Mutating a minibinder against a DUF370 domain-containing protein

The site on this DUF370 domain-containing protein from Bacillales posed a mixed chemical problem. A strand edge offered backbone groups for hydrogen bonding, while the surrounding helices and loops set hydrophobic side chains among serines and lysines. A binder had to cover the nonpolar surface without leaving buried polar groups unpaired.

Target sequence: MFIHLGGEKIIRSSELIAIFDLSMGKSSKISKQYIAEAMKNKQIEIIGEEENKSLVLTQSKVYYSPISSMTLKKRAHQLLTN

Starting minibinder, 73 residues: EFNVAIEEEYSGGRVSLFFELEEREGGGEEVLDRIIVVFRDAEEAEELKREVRRARSKEEALRAIFRRILELQ

The predicted pose of the binder on its target:
């Protein structure tokens, strides 16, 4: 199963650990601190040039995606229904 | 005051929990976190749901969620 993260980036759904919403800019200070810890020692990839709406955490990489967390959730769900 | 919404979905042979955590202070400033966590095991998802539902504050809920995320790495 594959999930499109925006631009031309596609990942296997099995790589996903977590998705954080960036679109509101309202994350708590403690969330930001924990996110930084989770990103430690991971390669970071920024997808496209648009505003980042979500942060996608996988085992080895972190992606900044222009696709909202809610849309990514729907994409993962829709792959099951085909 | 502290509000939690949790949705659970089965997706791609995995269980996903969607957390929406909101805490409003007396000044009307809203702090909202939306986090999706993906599990391979439904029992792990159930355990985290119980921990978050027991939380008395947004900070306590976030600590539980992120502890699990770090463990999944």
């Amino acid at each position: 199963m594959f999930i499109h993260l925006g631009g031309e980036k596609i990942i296997r759904s099995s790589e996903l650990i977590a998705i954080f919403d960036l679109s509101m800019g309202k994350s708590s200070k403690i969330s930001k601190q924990y996110i930084a810890e989770a990103m430690k020692n991971k390669q970071i990839e920024i997808i496209g040039e648009e505003e980042n709406k979500s942060l996608v955490l996988t085992q080895s990489k972190v992606y900044y995606s222009p696709i909202s967390s809610m849309t990514l959730k729907k994409r993962a769900h829709q792959l099951l229904t085909n | 005051e502290f509000n939690v919404a949790i949705e659970e979905e089965y997706s791609g042979g995995r269980v996903s929990l969607f957390f929406e955590l909101e805490e409003r202070e007396g000044g009307g400033e809203e702090v909202l976190d939306r986090i999706i966590v993906v599990f391979r095991d439904a029992e792990e998802a159930e355990e985290l749901k119980r921990e978050v539902r027991r939380a008395r504050s947004k900070e306590e809920a976030l600590r539980a969620i992120f502890r699990r995320i770090l463990e999944l790495q």

All structures and binding effects here were model predictions, and experiments might show something different.

In the starting model, the binder's third strand paired with the target's strand edge, with binder R34, I36 and V38 forming backbone hydrogen bonds to target D21, I19 and I17, respectively. On one side, the binder's second helix laid F66 and I69 against target F20 and its neighbors. On the other, binder E7, E9 and F18 gathered around target K73.

1. With R14W in place, predicted binding stayed about level. On the binder's second strand, arginine had rested against target S14 and hydrogen-bonded to its backbone. Tryptophan gave up that bond but spread across target S13, S14 and L80, while binder V38 lost its packing against target I17. The broader surface may have roughly repaid these losses. The mutation was not kept.

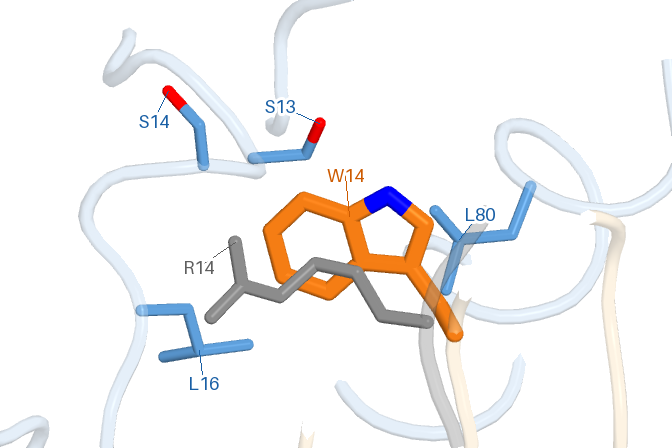
R14W is shown with the old side chain in gray, the new one in orange, and target S13, S14, L16 and L80 in blue. These views use one predicted model apiece and draw its polar contacts as dashes; some don't hold up in repeat predictions, and the text doesn't count them.

2. Modelled engagement of the target by the D33S/R34S variant waned. In the third strand, binder D33 had hydrogen-bonded to target S28 and S31, and binder R34 had formed a salt bridge with target D21. Serine at 33 merely touched target M24, and serine at 34 retained only the backbone bond to D21. The short, neutral side chains probably could not replace those polar interactions, although the cost could not be divided between the mutations. Both were discarded.

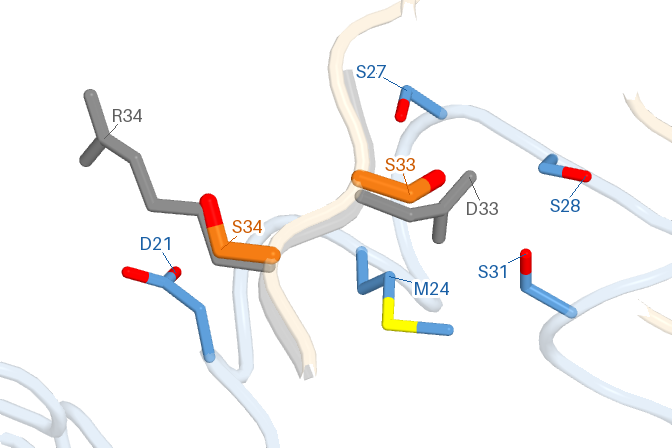
D33S and R34S are shown with target D21, M24, S27, S28 and S31.

3. Bearing the A64L substitution, the binder was predicted to bind with essentially unchanged strength. Neither alanine nor leucine at this second-helix position made a lasting contact with the target, so the added hydrophobic bulk apparently had nothing to cover at the interface. Alanine stayed.

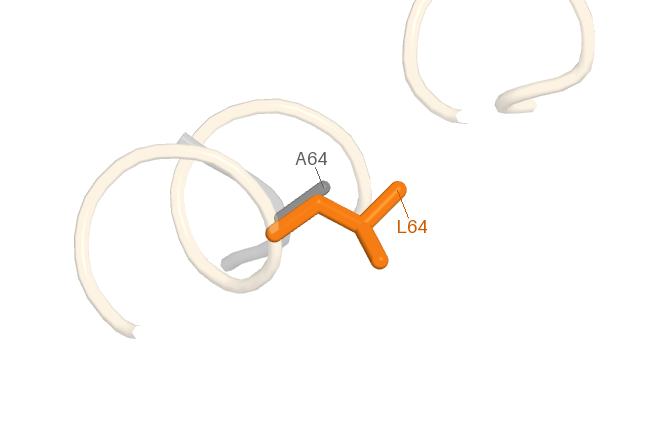
A64L is shown with no target residue close enough to be drawn.

4. The S11P/D33E variant bound the target about as well in the model. Binder S11, on the first strand, had only grazed target A76, H77 and L80, and proline settled against L80. Glutamate at 33 preserved the hydrogen bonds to target S28 and S31 and also reached S27, suggesting that this serine-rich patch could accept a carboxylate on a longer side chain. Binder V31 and V38 each lost some packing. Neither mutation was carried forward.

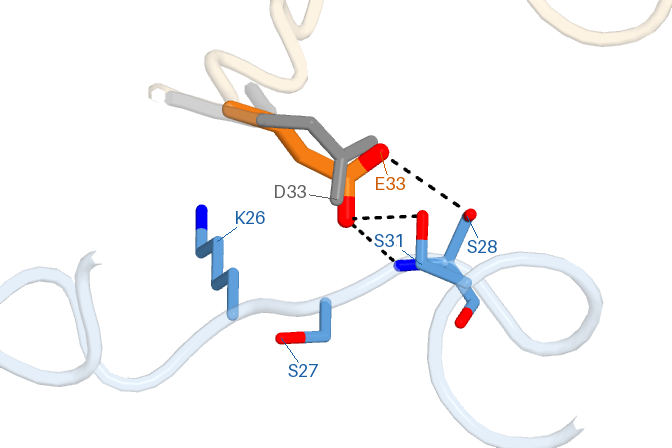
D33E is shown beside target K26, S27, S28 and S31.

5. With Y10F in place, computed binding held roughly steady. Neither ring engaged the target consistently from this first-strand position, so the tyrosine hydroxyl seemed dispensable. Elsewhere, binder S11 gained contact with target L80 and binder D33 lost its hydrogen bonds to target S28, with no evident net effect. Tyrosine was retained.

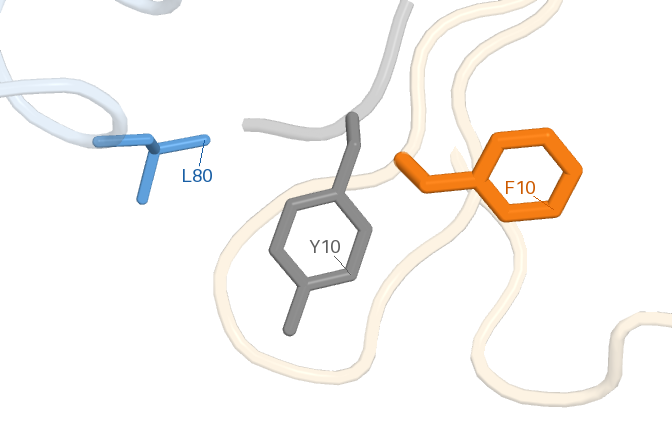
Y10F is shown with target L80.

6. Predicted engagement of the target by the I35F/K58L variant persisted largely unchanged. Binder I35, in the third strand, had leaned on target F20, and phenylalanine kept that contact while extending to target S31. At 58, in the second helix, leucine only brushed target S28, as lysine had. The salt bridge from binder R34 to target D21 disappeared, as did the packing of binder V38 against target I17. Position 35 appeared to have room for a larger hydrophobe, but neither mutation was kept.

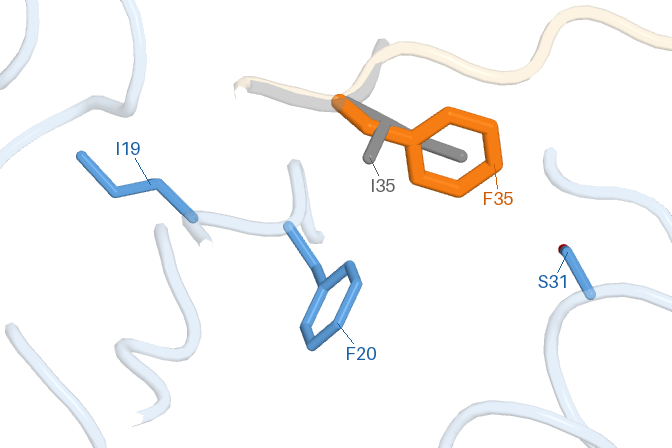
I35F is shown next to target I19, F20 and S31.

7. Carrying R14N, the binder was expected to bind with much the same strength. The shorter asparagine lost arginine's contacts with target S14 and found no stable replacement, and the salt bridge between binder R34 and target D21 again lapsed. That these losses mattered so little suggested that neither interaction contributed much, as is common for polar contacts that compete with water. The starting sequence remained the best design so far.

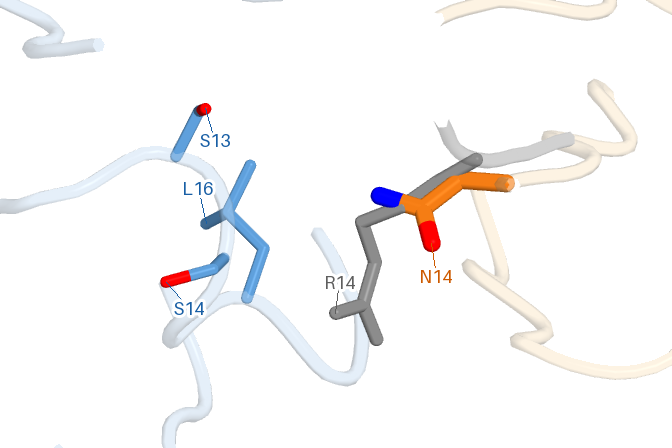
R14N is shown with target S13, S14 and L16.

8. The R14Y/R34K variant was predicted to bind about as well. Tyrosine lay against target S14 without arginine's hydrogen bond. Lysine at 34 kept the backbone bond and the packing with target D21 but formed no salt bridge, despite its positive charge. This fitted the idea that strand pairing mattered more there than the ion pair, though new contacts from binder S11 to target L80 and from binder Q73 to target I17 could have masked a cost. Both mutations were set aside.

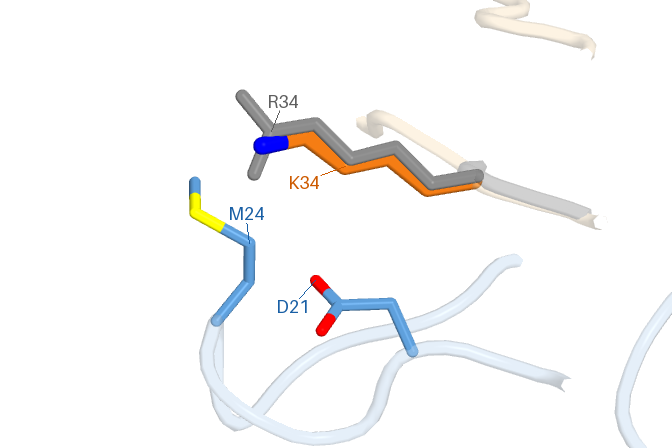
R34K is shown alongside target D21 and M24.

9. With R14L in place, predicted binding rose. Leucine let go of target S14 and made only glancing contact with target S13 and H77. Farther away, binder L32 gained contact with target M24 and binder Q73 with target I17, while binder V38 lost its packing against I17. A compact nonpolar side chain may have suited this edge of the site better than the polar or aromatic ones tried, but leucine's own contacts did not explain the gain. This variant became the best design so far.

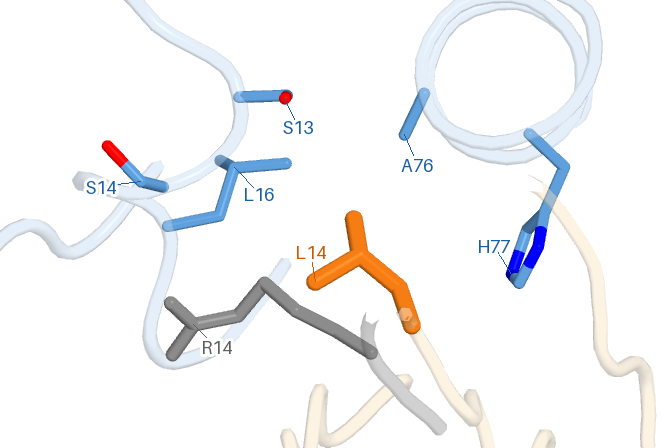
R14L is shown among target S13, S14, L16, A76 and H77.

10. Computed engagement of the target by the I36N/I69V variant weakened. Binder I36 had nestled against target I19, S69 and K73, whereas asparagine kept only the backbone bond to I19. In the second helix, binder I69 had covered target A18 and F20, which the shorter valine scarcely reached. Binder E9 also lost its salt bridge to target K73, and binder F18 its contact with target M70. Poorer hydrophobic packing on both faces of the paired strands was the likely cause, though neither mutation was tested alone. Both isoleucines stayed.

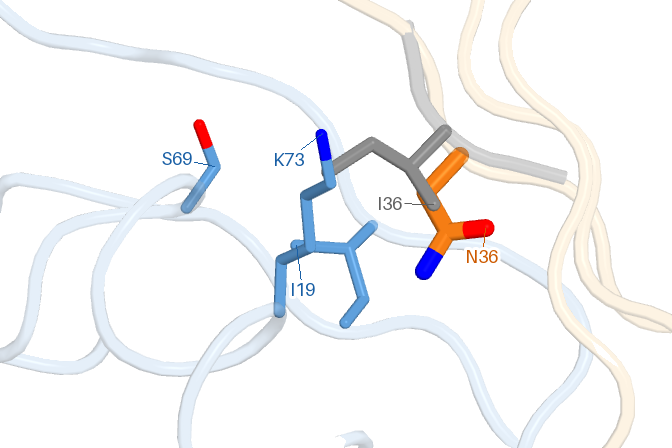
I36N is shown with target I19, S69 and K73.

11. Bearing the L62N substitution, the binder bound the target less strongly in the model. From the second helix, leucine had contacted target I30 and Y34. Asparagine still met Y34 and added a hydrogen bond to target S31, but it left I30, and binder D33 lost its bond to the backbone of target S28. An amide is costly to remove from water, and the new hydrogen bond probably could not pay for both that and the lost nonpolar contact. Leucine was retained.

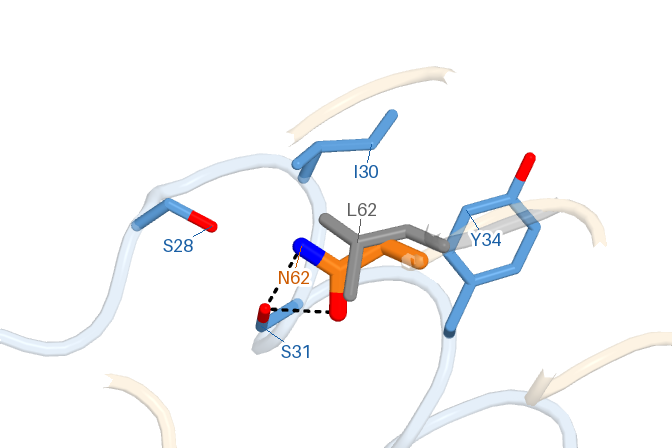
L62N is shown near target S28, I30, S31 and Y34.

12. The G12I variant was predicted to bind the target better. Position 12 lay in the loop between the binder's first two strands, and neither residue held a steady contact with the target. However, binder L14 now rested against target H77 and binder V38 regained its packing with target I17, while binder L32 left target M24. Replacing flexible glycine with a branched residue may have helped indirectly, by restricting the loop and positioning its neighbors. G12I joined R14L in the best design so far.

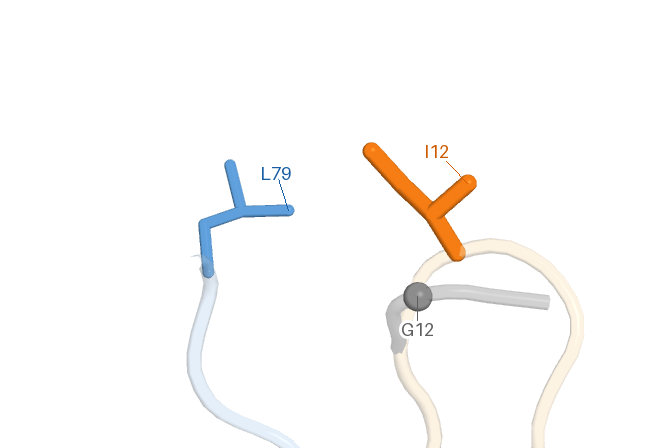
G12I is shown with target L79.

13. With L14S and R63M in place, modelled binding fell. Serine at 14 lost leucine's contact with target H77, and the hydrogen bonds that binder S11 and S16 had by then formed with that histidine vanished too. In the second helix, methionine at 63 lay against target Y34, which arginine had only skimmed, and binder E7 gained a salt bridge to target K73. The losses around H77 seemed the likelier cause, although a cost from R63M could not be excluded. Neither mutation was kept.

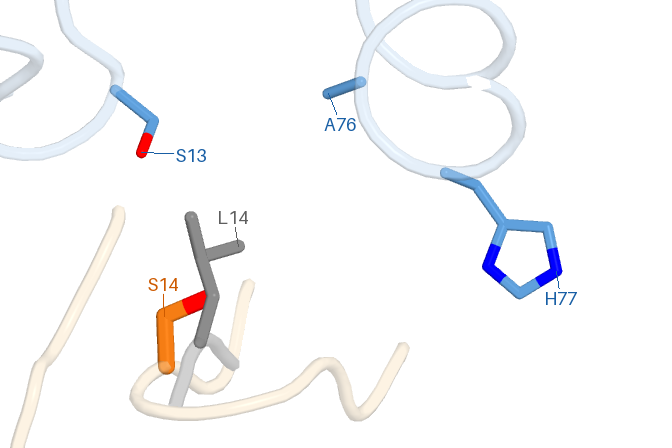
L14S is shown beside target S13, A76 and H77.

14. Predicted engagement of the target by the A42P/K58Y variant intensified. Position 42, in the binder's first helix, had no stable target contact before or after. Tyrosine at 58 settled against target S28, which lysine had hardly reached. Binder L14, L32 and F66 gained contacts with target A76, M24 and S31, respectively, while the losses included the salt bridge from binder R34 to target D21. The aromatic ring may have supplied a firmer surface, and proline may have steadied the start of its helix, but their contributions were not separated. Both were carried forward.

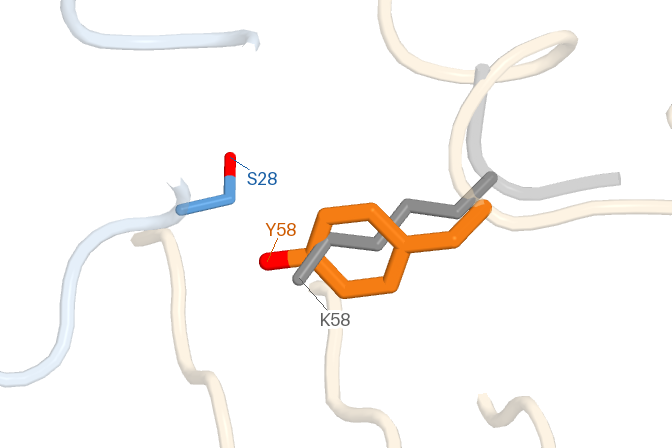
K58Y is shown with target S28.

15. Bearing Y10G, the binder was computed to bind with about the same strength. Tyrosine and glycine alike made only marginal contact with target H77, so removing the whole ring took little from the interface, in agreement with the earlier Y10F result. Contacts from binder R40 to target S14 and from binder L72 to target Q59 were lost without a clear penalty. The mutation was not adopted.

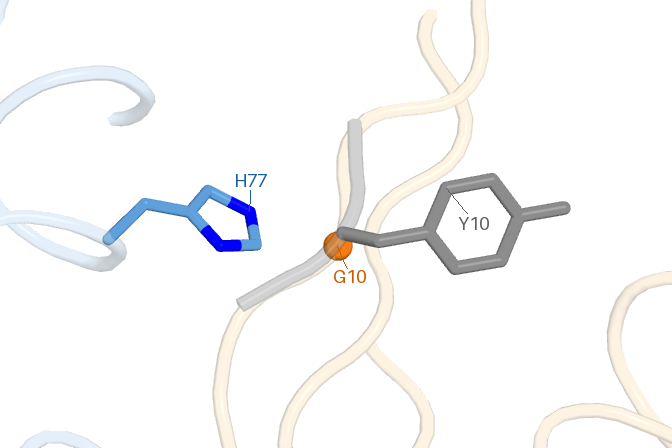
Y10G is shown with target H77.

16. The S11P variant was predicted to bind the target far worse. Binder S11 had both touched target H77 and hydrogen-bonded to it, whereas proline, which has no hydroxyl or backbone NH, met target L80 instead. Binder S16 also lost its hydrogen bond to H77, and binder L14 shifted from target A76 and H77 to S13. The same mutation had been tolerated alongside D33E in variant 4, when S11 had no bond to H77. Its cost here therefore probably came from disrupting a network that the earlier design had lacked. Serine stayed.

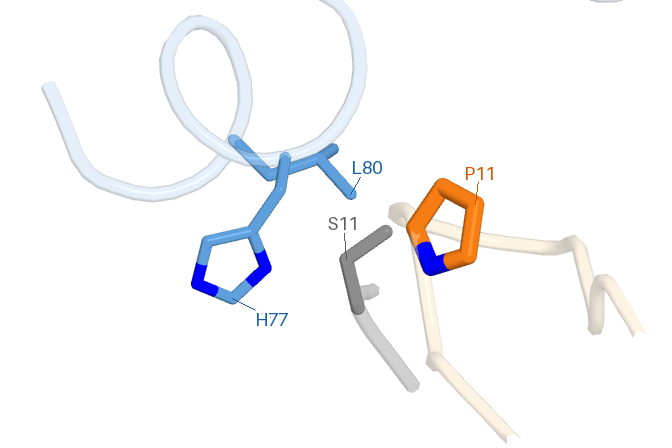
S11P is shown near target H77 and L80.

17. With D41E in place, predicted binding stayed about level. This binder loop position kept its negative charge and made no lasting target contact with either side chain. Binder L14, R34 and R40 lost their packing against target A76, M24 and S14, respectively, which suggested that those contacts were secondary. The mutation was not kept.

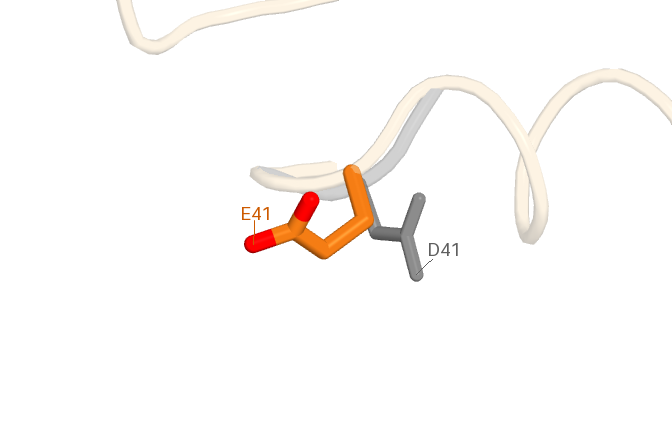
D41E is shown with no target residue near enough to appear.

The best design overall was variant 14, which carried G12I, R14L, A42P and K58Y. It was predicted to bind far better than the starting design, and its interface was modelled with confidence.

Final sequence: EFNVAIEEEYSIGLVSLFFELEEREGGGEEVLDRIIVVFRDPEEAEELKREVRRARSYEEALRAIFRRILELQ

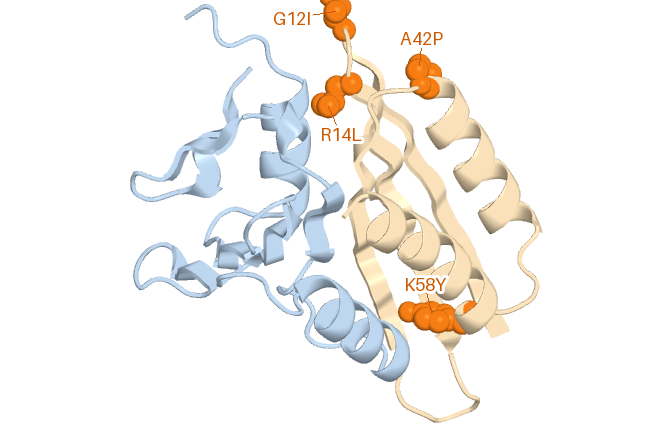
The final complex is shown with the target in pale blue, the binder in pale orange, and the side chains that differ from the start as orange spheres.

Taken together, the predictions favored a binder that paired its backbone at 34, 36 and 38 with target D21, I19 and I17 and flanked that pairing with hydrophobic side chains. These included isoleucine at 36 against target I19, isoleucine or phenylalanine at 35 against target F20, and a helix face of L62, F66 and I69 covering target A18, F20, I30 and Y34. At the serine-rich patch around target S28 and S31, they favored a carboxylate at binder 33, with tyrosine at 58 nearby, though that tyrosine was tested only together with proline at 42. Around target H77, they favored binder S11 and S16 as hydrogen-bonding partners, leucine at 14, and isoleucine rather than glycine at 12, while binder E9 paired with target K73.

The predictions were largely indifferent to the changes tried at binder 10, 41 and 64, and to the salt bridge with target D21. They disfavored asparagine at 62, the combination of a polar residue at 36 with a shorter one at 69, serines at both 33 and 34, and serine at 14 together with methionine at 63. Most strongly, they disfavored proline at 11 once the network around target H77 had formed.